Mutating a nanobody against a Bacillales carrier domain-containing protein

Target sequence: MTFKDFTKVMFDLLDLEEVEITETSSLRDDLNIDSLQMVNLTTSLAEHYKIPFRVFIENGNKIDIVGELYTIVTEESL

Starting nanobody, numbered sequentially along the chain: QVQLQESGGGLVQAGGSLRLSCAASGNLSELAILGWYRQAPGKEREFVAAILLSLTTYYADSVKGRFTISRDNAKNTVYLQMNSLKPEDTAVYYCASFGPPYWGQGTQVTVSS

Co-folded model of the target and the binder:
Amino acid sequence: MTFKDFTKVMFDLLDLEEVEITETSSLRDDLNIDSLQMVNLTTSLAEHYKIPFRVFIENGNKIDIVGELYTIVTEESL
Amino acid sequence: QVQLQESGGGLVQAGGSLRLSCAASGNLSELAILGWYRQAPGKEREFVAAILLSLTTYYADSVKGRFTISRDNAKNTVYLQMNSLKPEDTAVYYCASFGPPYWGQGTQVTVSS
């Protein structure tokens, strides 16, 4: 799964139109995602990729950065 | 803007108990998930426990059955009750928010043998 494949899923789960982002983009600062939207996103990612939700909780200090979130999903989904 | 203030750390003998508090202030929409992390000397900061607004809780395996996280939404305060403390629990404990974290300054917990 490429970074672009991941970000397409991410935008769909957020119900947002795709915009140009990079691995260093911040969900809060660049996409204006608040903490409730972060909970909703990570819950949806857990369901979509069959990842235990606790993985996102345990890495809660990293999930704001799109590249870190991508790394978490790719390491846990296989 | 969110501010987090930890208290309740100290020195305790192995087998003892401590209760940490984290007073939160600021924009409540940023407090959906609150938790505790800890950092021992020479180690990376590690997850300890988290609690959601729904009061659902998560624990690191190393603390399950010994630590209990709770929250008092009327006081905007999160607690960590630490029982059966071990020397390996010695660390600076940080209160944090989920997602983009806001961090407290940390409170030292030292467990002597």

All structures and changes in binding here are computed predictions, not measurements.

The first round makes S29D and E30D in the nanobody's CDR1 loop and P100L in CDR3, and predicted binding is essentially unchanged. D29 gains a backbone hydrogen bond to target S35 but sits near the like-charged target D34. The shorter D30 loses the salt bridge to target R28, against which L100 still packs. Gains and losses may cancel, and the starting design remains the running best.

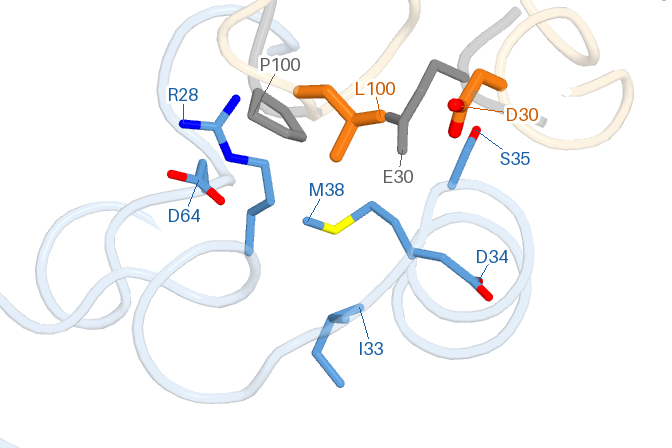
P100L and E30D near target R28, S35 and M38, with old side chains gray, new ones orange and target residues blue. Throughout, dashed lines are the polar contacts of just the one model drawn; the discussion ignores those that don't recur across predictions.

Next, A32W, A50W and F98M are predicted to diminish binding sharply, and are dropped. The variant has no reliable placement on the target. Both alanines lay just within the target's reach, so tryptophans may crowd the interface, while methionine removes a ring that packed against target F56, I57, G60 and I63.

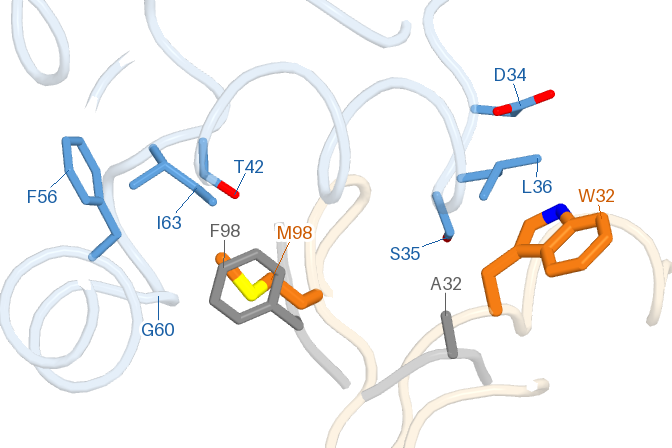
F98M and A32W with target L36, F56 and I63.

E30Q, Y58F and F98Y leave predicted binding about level. Neutral Q30 gives up the salt bridge to target R28. In CDR2, F58 keeps its packing on target R54 and I57 and adds F53, while Y98 hydrogen-bonds to the backbone of target F56. Both sites seem to accept either aromatic ring, but nothing is kept.

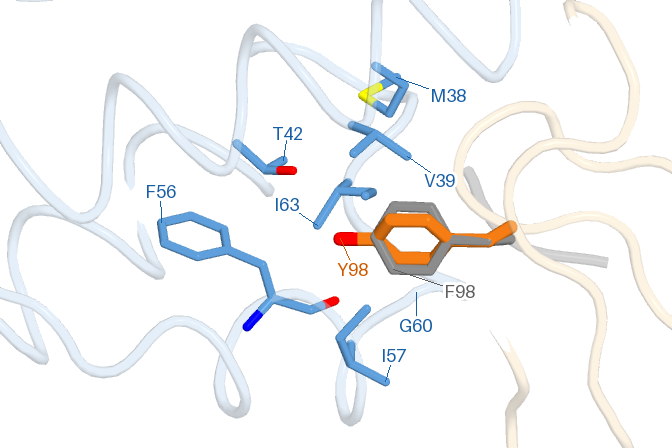
F98Y among target M38, V39, F56 and I57.

With S29L, L52S, P100M and P101K, predicted binding again holds steady, as does the running best. L29 settles against target L36, M100 against target N61 and K101 against target R28, while position 52 stays clear. Nanobody Y37 and F98 lose contact with target G60, perhaps offsetting those gains.

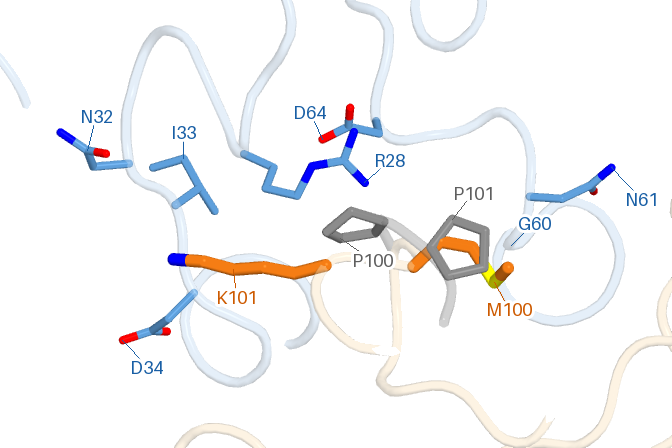
P100M and P101K near target R28 and N61.

E30Y, P100I and Y102Q make little difference to predicted binding and are set aside. Y30 rests on target D34 and S35, and I100 on target R28. That arginine loses both its salt bridge from position 30 and its hydrogen bond from position 102, so neither appears essential here.

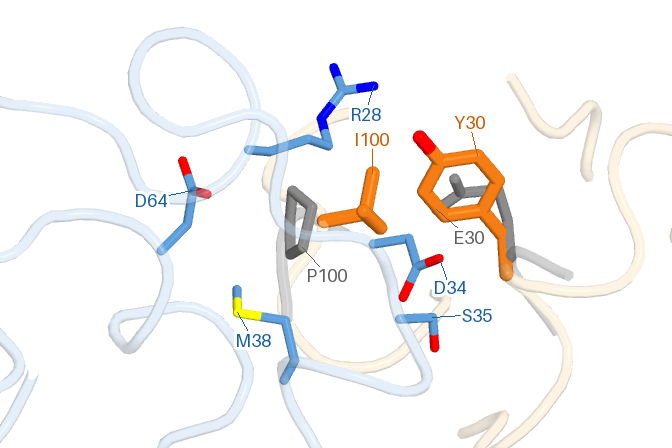
E30Y and P100I beside target R28, D34 and S35.

Predicted binding is also similar after S29G, E30Q and Y59H, so the running best stands. G29 forms a backbone hydrogen bond with target L36, Q30 only grazes target S35, and H59 loses the backbone hydrogen bond to target R54. These exchanges of polar contacts seem to matter little overall.

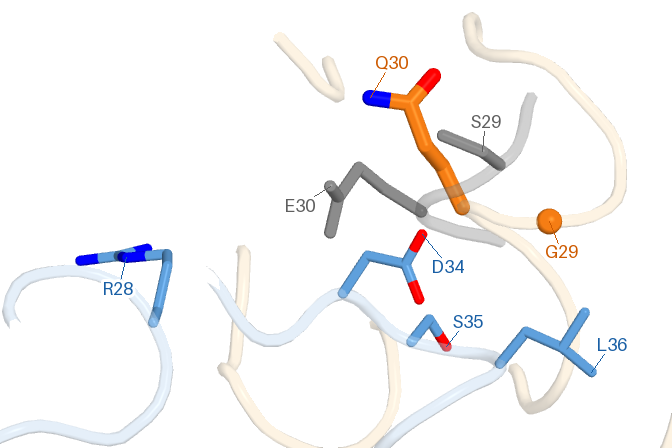
S29G and E30Q near target R28, S35 and L36.

S29D, G99L and P101R give much weaker predicted binding and are discarded. G99 lay lightly against target M38, G60, I63 and D64, and P101 brushed target N61. R101 might be repelled by target R28, but with no trustworthy complex, the contacts cannot identify a cause.

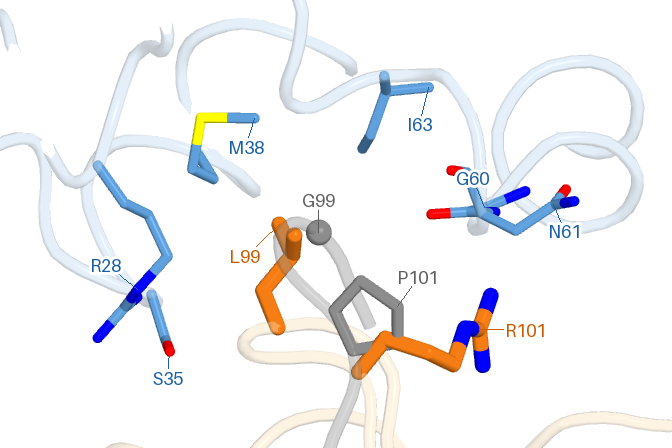
G99L and P101R near target R28, M38 and I63.

E30Q, Y58L and G99Y are predicted to diminish binding, and are not kept. Again the placement is uncertain. Since E30Q was tolerated twice, suspicion falls on removing the ring that covered target R54 and I57, or on inserting a large one at position 99.

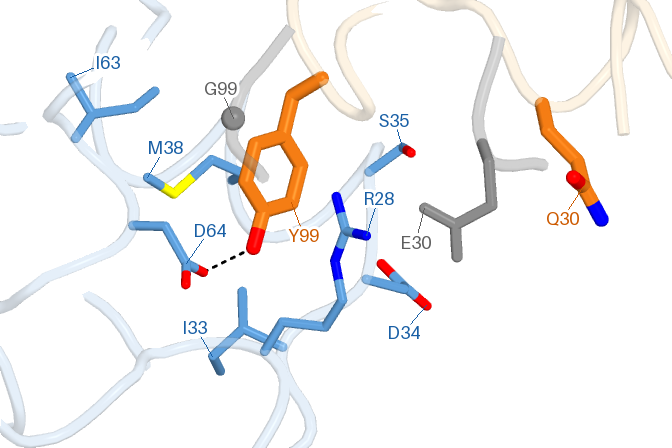
G99Y and E30Q near target R28, S35 and M38.

After A50V, Y59I and G99D, predicted binding is far weaker, with no convincing docking, and the starting design still leads. Valine adds bulk beside target I57, and aspartate puts a charge where G99 faced target M38, I63 and D64. Either could be costly, as could replacing Y59, whose backbone bonded to target R54.

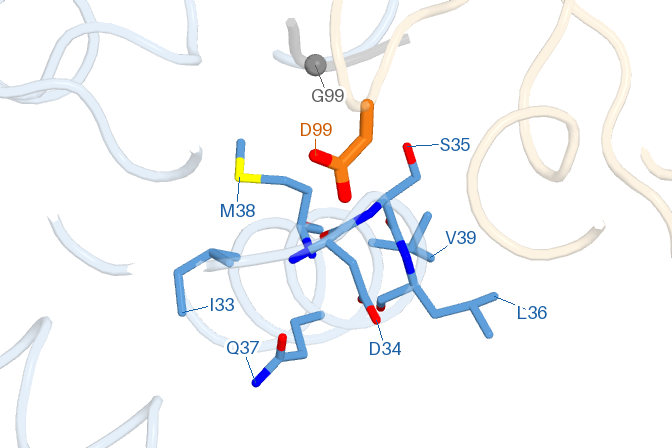
G99D, with the variant laid onto the earlier design's pose, near target S35, M38 and V39.

S29Y, A32L and P100M are predicted to boost binding greatly, making this the running best. Where small side chains hardly reached, Y29 now packs on target S35 and L36, and L32 on target V39. M100 lies against target R28, and nanobody F98 adds target M38 and T42. Fuller hydrophobic coverage plausibly outweighs the hydrogen bonds lost by nanobody Y37, though no mutation can be credited alone.

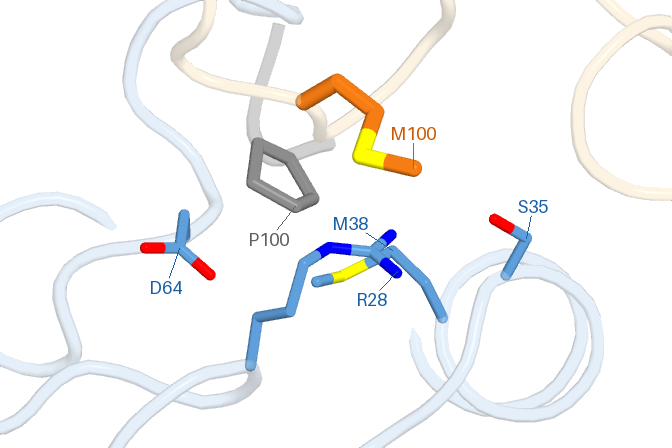
P100M with target R28, S35, M38 and D64.

On this new background, A50L, F98L and M100I weaken predicted binding severely and are dropped. No dependable complex emerges. F98 had spanned a hydrophobic patch from target M38 to I63, which leucine may cover poorly. As in the second round, though, position 50 also grows beside target I57, so the two effects cannot be separated.

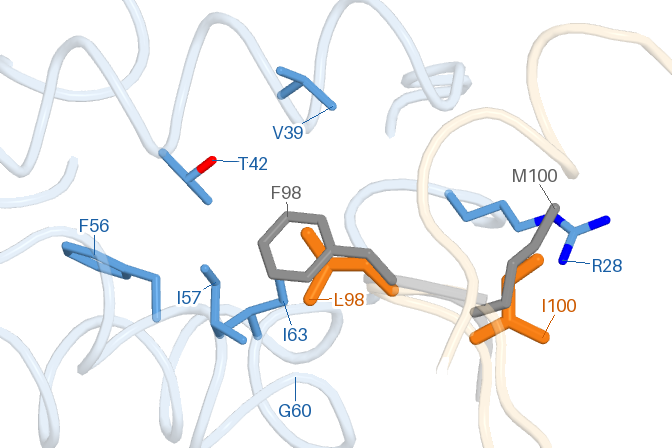
F98L and M100I with target R28, V39, F56 and I57.

Predicted binding is stronger with T57P, G99L and P101D, and all three join the running best. L99 trades glycine's backbone hydrogen bond with target G60 for packing on target R28, M38 and I63. Position 101 switches from resting on target D64 to a salt bridge with target R28, while P57 makes no lasting contact. G99L earlier accompanied a loss alongside R101, so its value may depend on its neighbors.

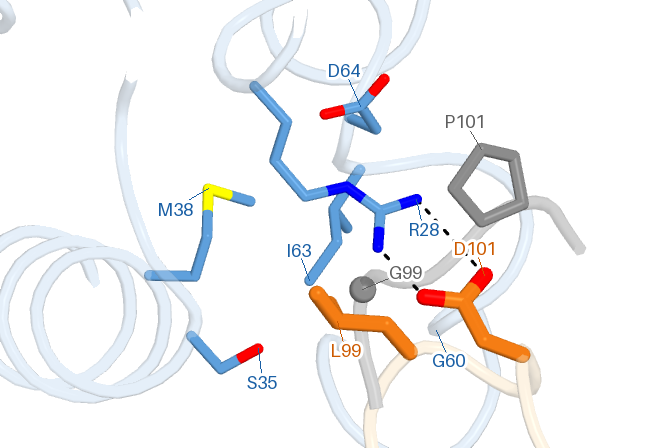
G99L and P101D near target R28, M38 and I63.

Y29D, E30D and M100G are predicted to diminish binding greatly, and are left behind. D29 loses the packing on target L36, and G100 abandons target G60 and N61, where methionine had come to rest. D30 preserves the hydrogen bond to target S35, so stripping the two large side chains is the likelier cause.

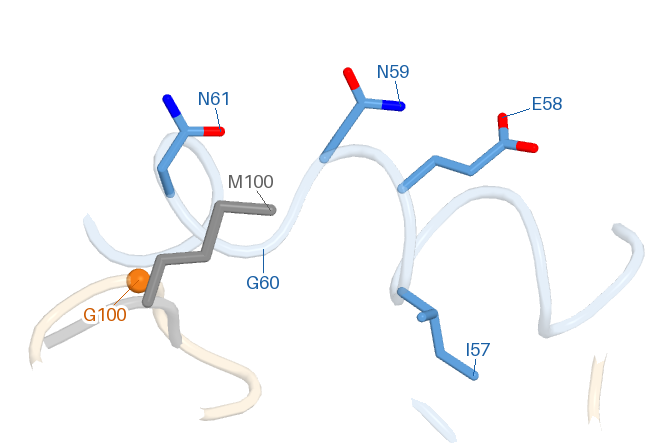
M100G beside target G60 and N61.

L28P, E30D, L52S and T56R are predicted to boost binding, and become part of the running best. D30 hydrogen-bonds to target S35 just as glutamate did, S52 loses a faint touch on target F53, and P28 and R56 have no stable target partner. The contacts do not explain this gain.

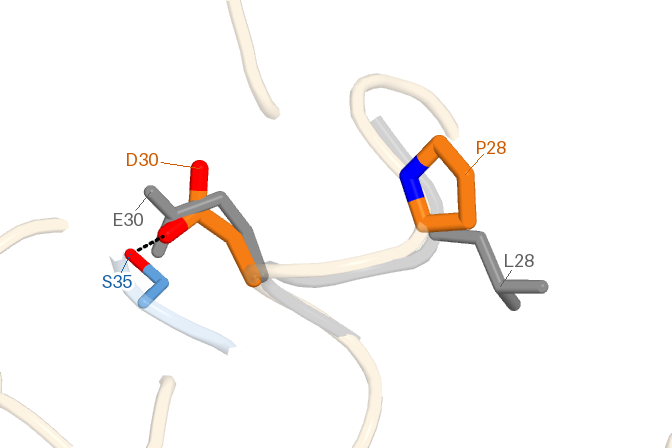
E30D and L28P with target S35.

D30Y, L99F, M100H and D101Q make predicted binding much weaker and are not adopted. The nanobody shifts, with F99 spreading over the hydrophobic patch and H100 bonding to the target backbone around D34. However, Y30 loses the hydrogen bond to target S35, Q101 loses the salt bridge to target R28, and nanobody L32 and I33 leave target V39. The new contacts apparently cannot compensate.

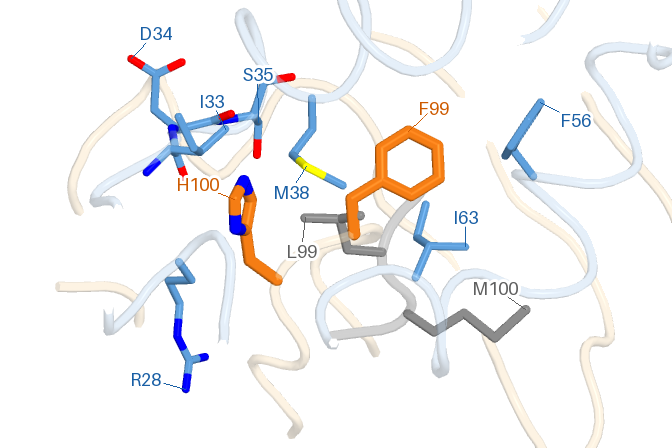
L99F and M100H near target R28, D34, M38 and F56.

Predicted binding falls steeply with I33V, Y58D and L99S, leaving the running best in place. The variant cannot be positioned with confidence. Each mutation removes nonpolar surface, from I33 on target V39 and F53, Y58 on target F53, R54 and I57, and L99 on target M38 and I63, which probably leaves that face poorly covered.

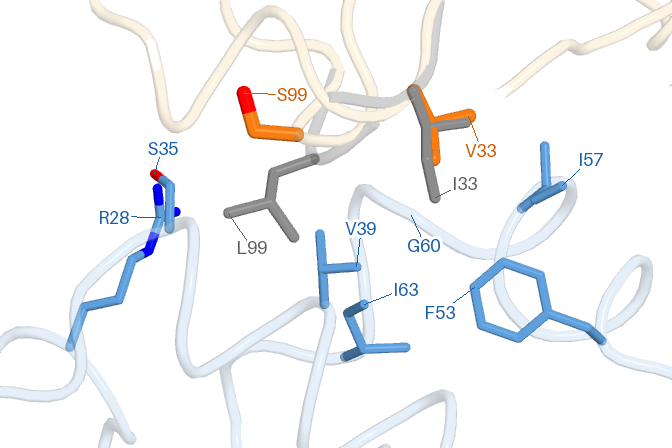
L99S and I33V, with the variant laid onto the earlier design's pose, near target V39, F53 and I63.

Y29L, L32Y and D101Q also give far weaker predicted binding and are dropped. L29 retains target L36 but loses D34, and Y32 only skims target L36 and V39, where leucine packed. Uncharged Q101 forfeits the salt bridge to target R28, and nanobody L99 loses that arginine too. Both looser packing and lost charge pairing may contribute.

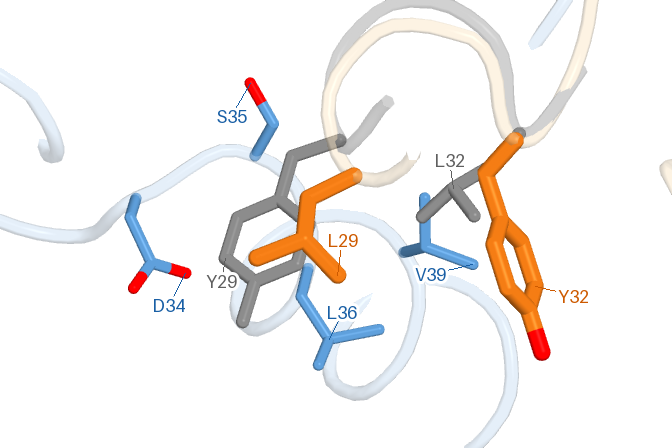
Y29L and L32Y with target D34, L36 and V39.

Y29S, L53W, M100L and D101E are predicted to diminish binding substantially, and none is kept. E101 retains the salt bridge to target R28, L100 still packs on target G60 and N61, and W53 stays off the target. The clearest loss is tyrosine's packing on target D34 and L36, suggesting that position 29 matters here.

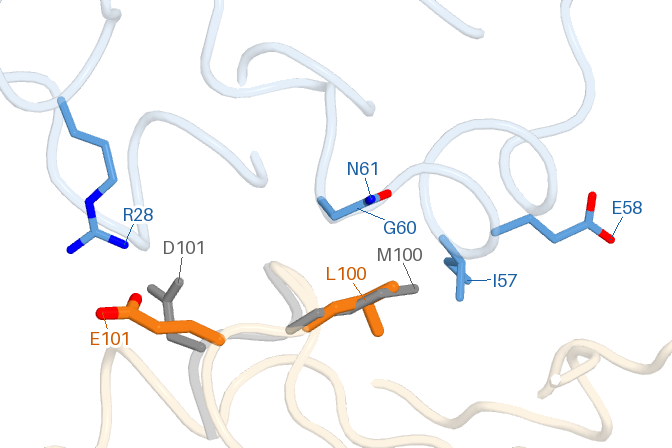
M100L and D101E with target R28, G60 and N61.

With L53I, L99G, M100L and D101R, predicted binding is much weaker, so the running best holds. I53 makes no lasting contact, L100 keeps only target N61, and G99 gives up leucine's packing. R101 finds new hydrogen bonds but replaces the salt bridge with a positive charge beside target R28, a likely penalty. Nanobody L32 and I33 also lose target V39.

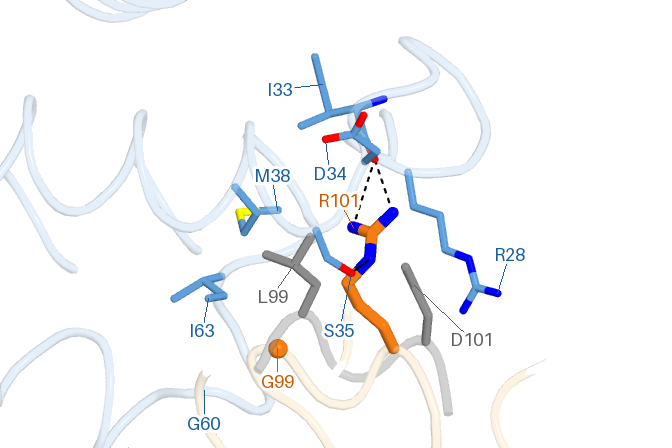
D101R and L99G, with the old binder laid onto the new pose, near target R28, S35 and M38.

The best design overall carries L28P, S29Y, E30D, A32L, L52S, T56R, T57P, G99L, P100M and P101D. It has a confidently modelled interface and far stronger predicted binding than the start.

Its sequence: QVQLQESGGGLVQAGGSLRLSCAASGNPYDLLILGWYRQAPGKEREFVAAISLSLRPYYADSVKGRFTISRDNAKNTVYLQMNSLKPEDTAVYYCASFLMDYWGQGTQVTVSS

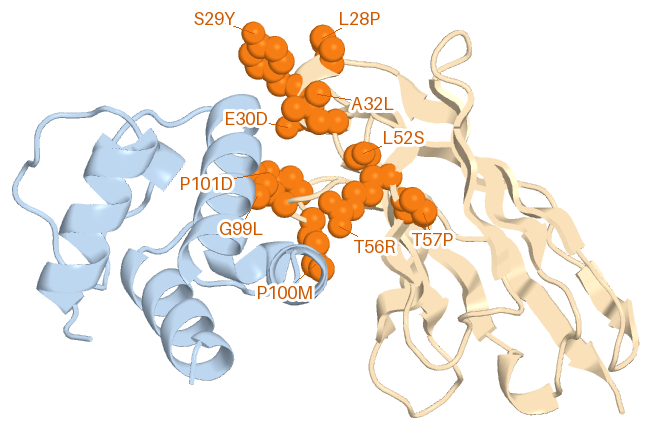
The final complex, with the target pale blue, the nanobody pale orange and side chains that differ from the start as orange spheres.

The predictions favor a binder that covers this target's hydrophobic helical face. That means aromatic rings at nanobody position 98, over target V39, T42, F53, F56, I57 and I63, and at position 58, over target F53, R54 and I57. Nanobody Y29, L32 and I33 extend the coverage around target L36 and V39, while L99 meets target M38 and I63, and M100 meets target G60 and N61. Among polar contacts, the favored design has an acid at position 101 for target R28, a hydrogen bond from position 30 to target S35, and nanobody D61 paired with target R54.

The predictions argue against enlarging nanobody A50, removing the rings at 58 or 98, placing a positive or neutral residue at 101 once its salt bridge has formed, and shrinking Y29, L99 or M100. Because mutations always came in groups, these preferences remain inferences.